Mutating a minibinder against a bacterial nuclear transport factor 2 family protein

Target sequence: MTRAEQVGLAWEKAYMRGDYSSIEELLHPDYICFDHRMGMEVDFEAEKSLVKTVSQFLTLSTLKILYENDDVMVGLVFSKYKEVPPRFMASMITGHFKDGKLFRNEIVREVLDYDPAETRDWNWEDYE

Starting binder sequence: MSLEELLEEAEAKGYSLDEFIDVAFKYILEKLKEVSENSSEEEVSKISAELAEEAYNLLDKVLEERRRQ

Backbone model:
Amino acid sequence: MTRAEQVGLAWEKAYMRGDYSSIEELLHPDYICFDHRMGMEVDFEAEKSLVKTVSQFLTLSTLKILYENDDVMVGLVFSKYKEVPPRFMASMITGHFKDGKLFRNEIVREVLDYDPAETRDWNWEDYE
Amino acid sequence: MSLEELLEEAEAKGYSLDEFIDVAFKYILEKLKEVSENSSEEEVSKISAELAEEAYNLLDKVLEERRRQ
Repeated sequence: MTRAEQVGLAWEKAYMRGDYSSIEELLHPDYICFDHRMGMEVDFEAEKSLVKTVSQFLTLSTLKILYENDDVMVGLVFSKYKEVPPRFMASMITGHFKDGKLFRNEIVREVLDYDPAETRDWNWEDYE
Repeated sequence: MSLEELLEEAEAKGYSLDEFIDVAFKYILEKLKEVSENSSEEEVSKISAELAEEAYNLLDKVLEERRRQ
């Protein structure tokens, strides 16, 4: 399991199970996330608050690592928002490492006009 | 403006759930920014948890009201 894969699973634990212990071990002390849809910086305490707020209203797929090296990671994750009819979103996430820890995330996210599970090898039920 | 008032405006504009969540997100971020300059880490963490619970309860109400329509 690579470092980037560990980061993805750690965030999945946080979102789906409310368990932040794994992600806390992977973060640099100066960690910050920038969300490009909101145009705002989000520190870890704020990010925990936001995860707690939304975890009941959405399902996340597993983060698919598209690229990684010692300095950076790039992943793609999908979300299903629990309304009727459901809405779907794609999120492209870059991560930057410092001293072996996740130092900065940047997130670009976009609403989809289709269900991403319909053309892929997984189902929302695998993550619900 | 309160989070409740912001979400009422969003509903009048026909926002989807992802947009309601963004409204709640921005509100939480703005409040935490305001308090972090003058508060201990312990106070910020407590306020963060309170804001998350407030946001969750209000979002849940909006969704429940939509299901009744």

All structures and binding outcomes here are computed predictions, not measurements.

Would you keep the F25K variant or drop it?

Prediction: Drop it; binding suffers badly. F25, on the binder's second helix, rests against target M38, L50 and V54. With lysine, no reliable complex emerges, probably because burying a charge in this nonpolar patch is costly.

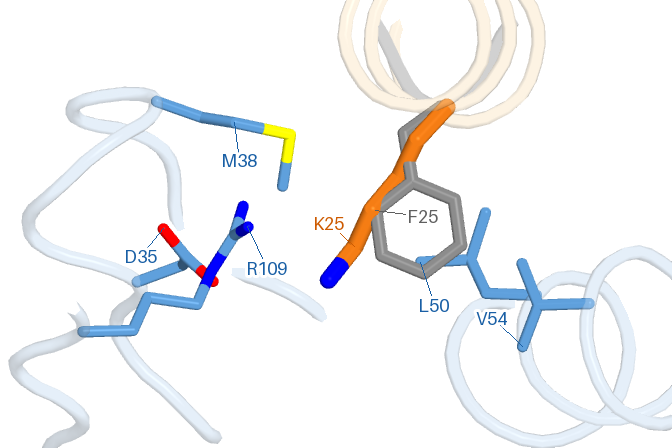
F25K overlaid on the earlier pose near target M38, L50 and V54, with the old side chain gray, the new one orange and target residues blue. Throughout, dashed lines are the polar contacts of just the one model drawn; the text follows the consensus of the predictions, so the two can differ.

Does the E19F variant hold onto the target as well as the starting design?

Prediction: No, it holds on less well. E19, on helix 2, only grazes target R37, and phenylalanine finds no lasting partner. Binder L32 and A52 also lose contact with target A46 and S49. Removing a negative charge near the arginine may contribute.

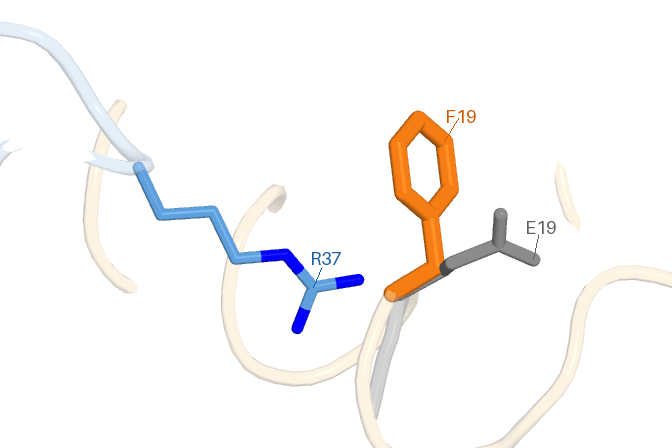
E19F beside target R37.

Does Y56K make the binder–target association less stable?

Prediction: No, it becomes more stable, and Y56K carries forward. On helix 3, lysine lies against target Q56 and F57, as tyrosine did, while binder D60 gains a hydrogen bond to target Q56. A slimmer, flexible side chain may let its neighbours settle better.

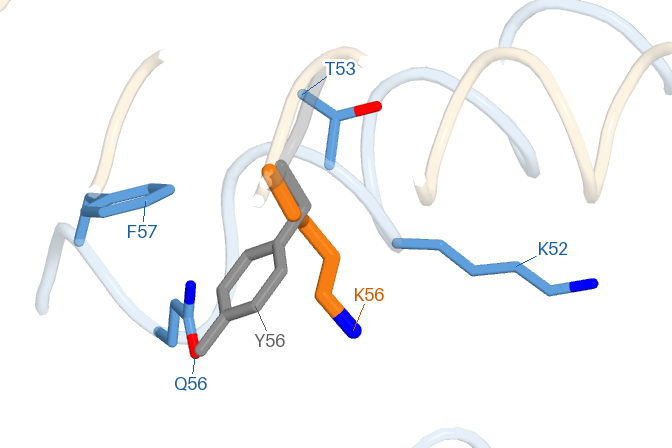
Y56K with target K52, T53, Q56 and F57.

Is the variant combining E19W, D22Q, K26M and D60S an improvement on the best design so far?

Prediction: No, a large step backward, with no dependable bound arrangement. Previously, binder D22 formed salt bridges with target R37 and R109, K26 lay against target M38 and M40, D60 met target Q56 and F57, and E19 hardly participated. Neutralizing D22 is a plausible cause, but its effect is not isolated.

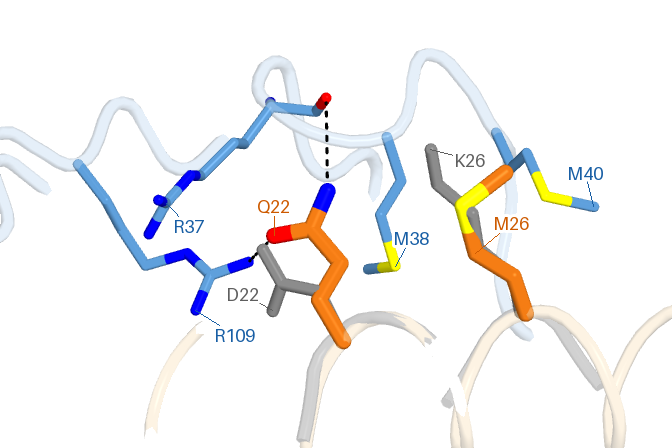
D22Q and K26M with target R37, M38, M40 and R109.

Would you keep the I28L variant or drop it?

Prediction: Drop it; binding suffers. Both side chains reach target L50 from helix 2, but binder A52 loses contact with target S49. Leucine branches farther from the backbone, which may disturb the fit.

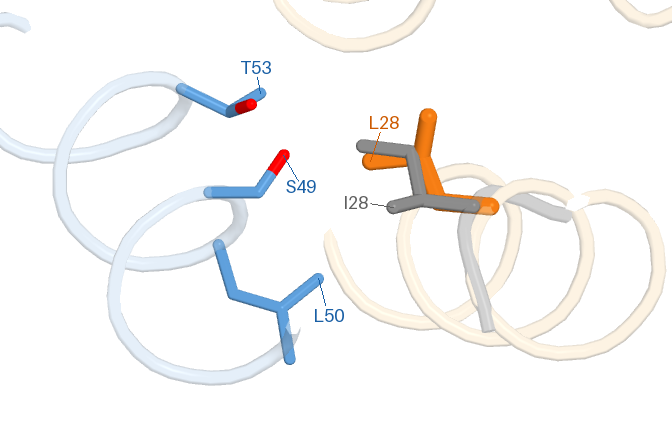
I28L with target S49, L50 and T53.

Does the F25M variant hold onto the target as well as the best design so far?

Prediction: Yes, and even better, so F25M joins Y56K. Methionine gives up target T53 but retains M38, L50 and V54, and binder I21 now reaches target F57. This patch seems to suit a flexible nonpolar chain better than a rigid ring, and much better than charged lysine.

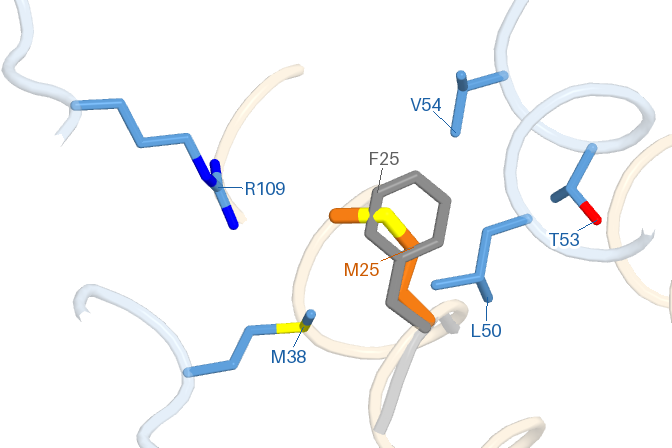
F25M with target M38, L50, T53 and V54.

Do L32F and A52D together make the association less stable?

Prediction: Yes, much less stable. On helix 2, F32 adds target E45 to the existing contact with A46. On helix 3, D52 replaces alanine's packing against target S49 with hydrogen bonds to S49 and T53. Binder S48, however, loses its backbone hydrogen bond to target S49. The new contacts may not repay the cost of added bulk or a partly buried charge.

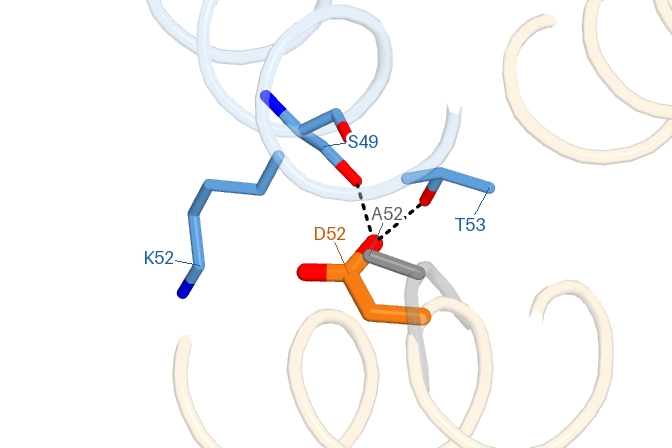
A52D with target S49, K52 and T53.

Would you say the K56W variant improves on the best design so far?

Prediction: No, a step backward. Binder K56, by now lying against target K52 and T53, gives way to a tryptophan that meets target F57 and hydrogen-bonds to Q56. Binder I21 and A52 lose their contacts with target F57 and S49. Like tyrosine, this bulky ring may hinder the surrounding fit.

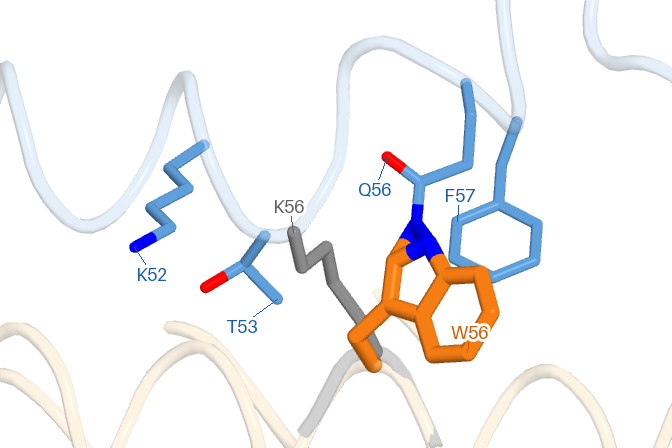
K56W with target K52, T53, Q56 and F57.

Would you keep the variant with D18V and I28N or drop it?

Prediction: Drop it; binding suffers. On helix 2, valine retains D18's contact with target Y81 but loses M89 and the salt bridges to R37 and R87. Polar asparagine only skims the surface where binder I28 fitted against target L50 and T53. Either loss could be responsible.

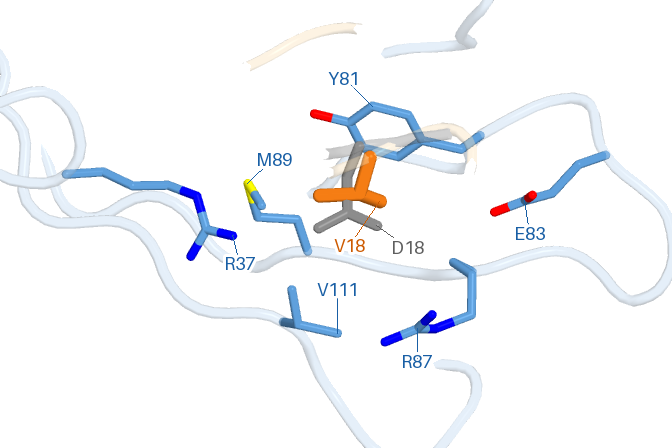
D18V with target R37, Y81, R87 and M89.

Does the variant with E8D, M25K, L29V and K56Y hold onto the target as well as before?

Prediction: No, far less well, and no convincing complex forms. Binder E8, on helix 1, had no stable target contact, whereas M25 and L29 covered the patch around target M38 and L50. Lysine at 25 is the likeliest culprit, given F25K, though K56Y also reverses an earlier gain.

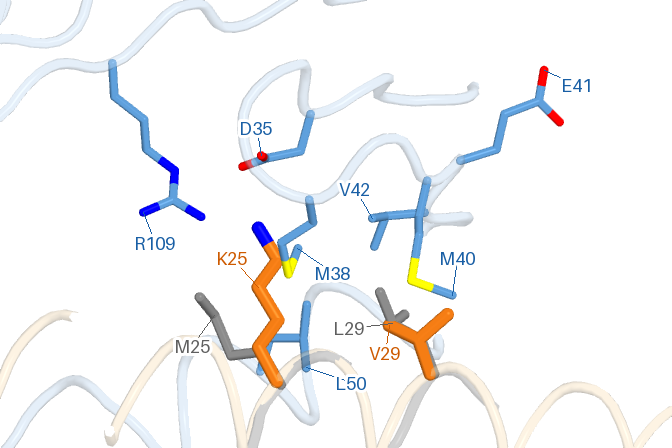
M25K and L29V overlaid on the earlier pose near target M38, M40, V42 and L50.

Does E30S make the association less stable?

Prediction: No, stability is about the same, and E30 stays. Either residue at this helix 2 position merely brushes target M40, so there is probably little to lose.

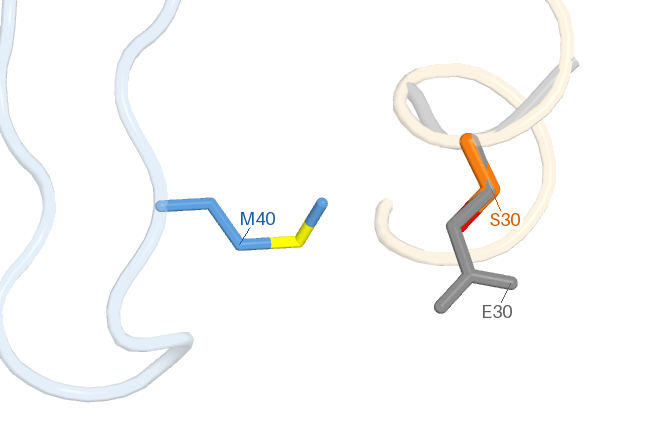
E30S beside target M40.

Is the variant with L29V and D60Q an improvement on the best design so far?

Prediction: Yes, an improvement, and both mutations carry forward. The smaller valine releases target M38 but keeps M40, V42 and L50, while glutamine maintains aspartate's contact with target F57. Binder E30 and S48 gain packing against target M40 and E45, although binder D18 loses target M89. A closer fit of helix 2, or a neutral neighbour for the aromatic ring, could explain the gain.

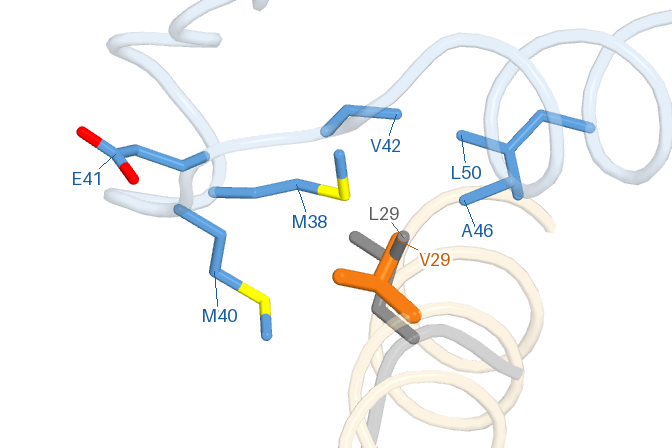
L29V with target M38, M40, V42 and L50.

Would you keep the S16Q variant or drop it?

Prediction: Either way; binding hardly shifts, and S16 stays. Both residues lean on target R87 from the loop before helix 2, so glutamine's extra length apparently adds little.

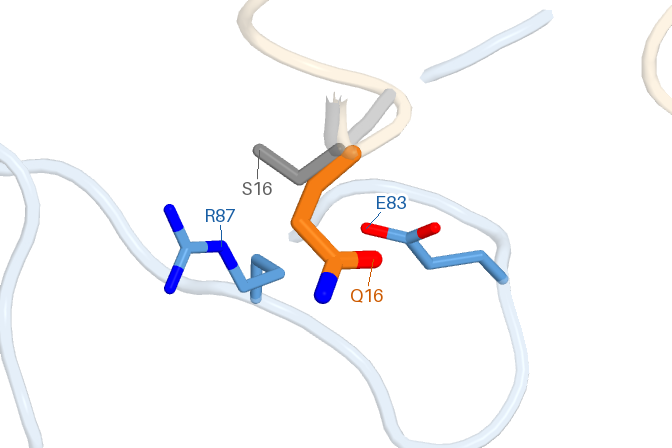
S16Q with target E83 and R87.

Does the variant with E11F, E37A, E41P and S48A hold onto the target as well as before?

Prediction: Yes, and even better, so all four carry forward. Binder positions 11 (helix 1), 37 (a loop) and 41 (helix 3) make no persistent target contact before or after. A48 loses serine's hydrogen bonds and packing with target E45, keeping a backbone hydrogen bond to target S49. The contacts do not explain the gain.

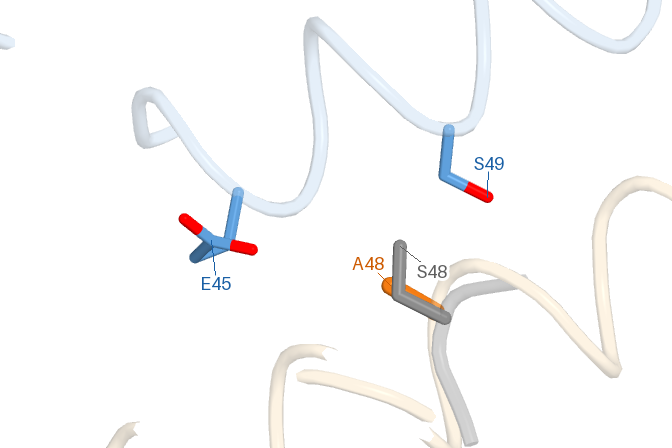
S48A with target E45 and S49.

Does R66K make the association less stable?

Prediction: No, stability is about the same, and R66 stays. Both residues form a salt bridge from helix 3 to target E83, suggesting that either positive group serves.

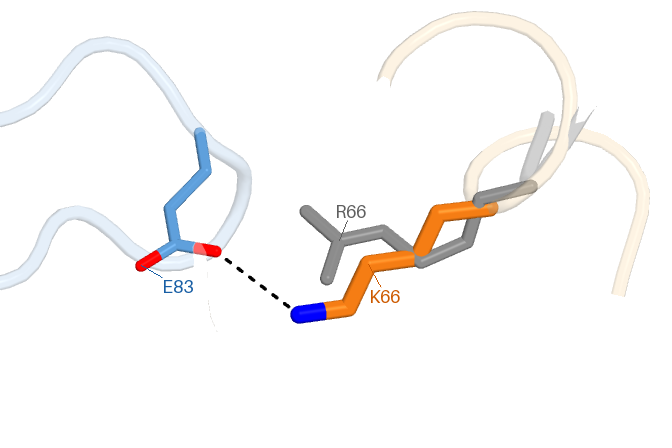
R66K beside target E83.

Would you say the variant with K26W, K33R, A52R and L59F improves on the best design so far?

Prediction: No, a large step backward. Binder W26 keeps target M40 but loses M38, R33 gains a hydrogen bond to the target's E41 backbone, and F59 still meets target F57. Binder R52 reaches target T53 but brings positive charge close to target K52. Despite some new contacts elsewhere, binder I21, I28 and L32 each lose packing. Crowding and repulsion are plausible causes, though no mutation is isolated.

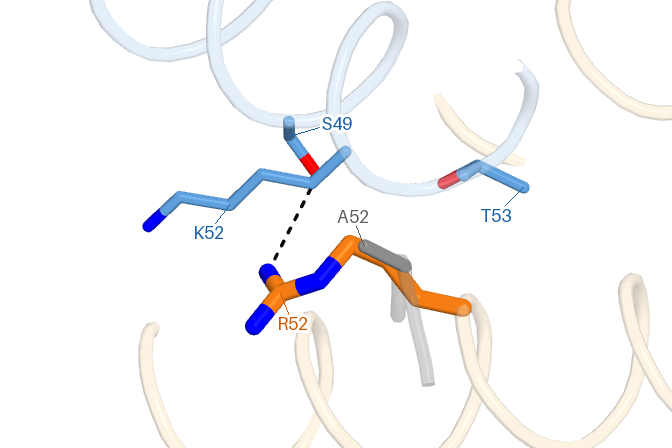
A52R with target S49, K52 and T53.

The best design overall carries E11F, F25M, L29V, E37A, E41P, S48A, Y56K and D60Q, and is predicted to bind far better than the starting design.

Final sequence: MSLEELLEEAFAKGYSLDEFIDVAMKYIVEKLKEVSANSSPEEVSKIAAELAEEAKNLLQKVLEERRRQ

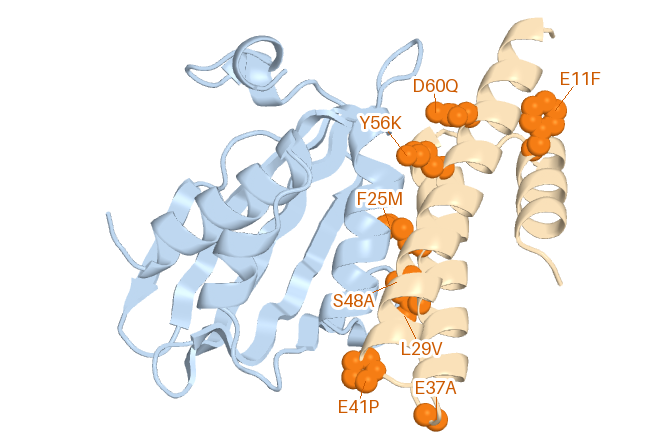
The final complex, with the target pale blue, the binder pale orange and side chains that differ from the start as orange spheres.

Against this target, the predictions favor a nonpolar face on binder helix 2, with I21, M25, I28, V29 and L32 covering target M38, M40, V42, A46, L50 and V54. Methionine is preferred to phenylalanine at 25, and isoleucine to leucine at 28. Acidic binder D18 and D22 pair with target R37, R87 and R109 and appear worth preserving, although neither was changed alone.

On helix 3, the predictions favor lysine over tyrosine or tryptophan at 56, joining binder L59, Q60 and L63 around target F57, and accept lysine or arginine at 66. They argue against lysine at 25, phenylalanine at 19 and, less certainly, larger charged replacements for A52. Extra hydrogen bonds do not by themselves improve predicted binding, so judge each mutation by the surrounding fit as well.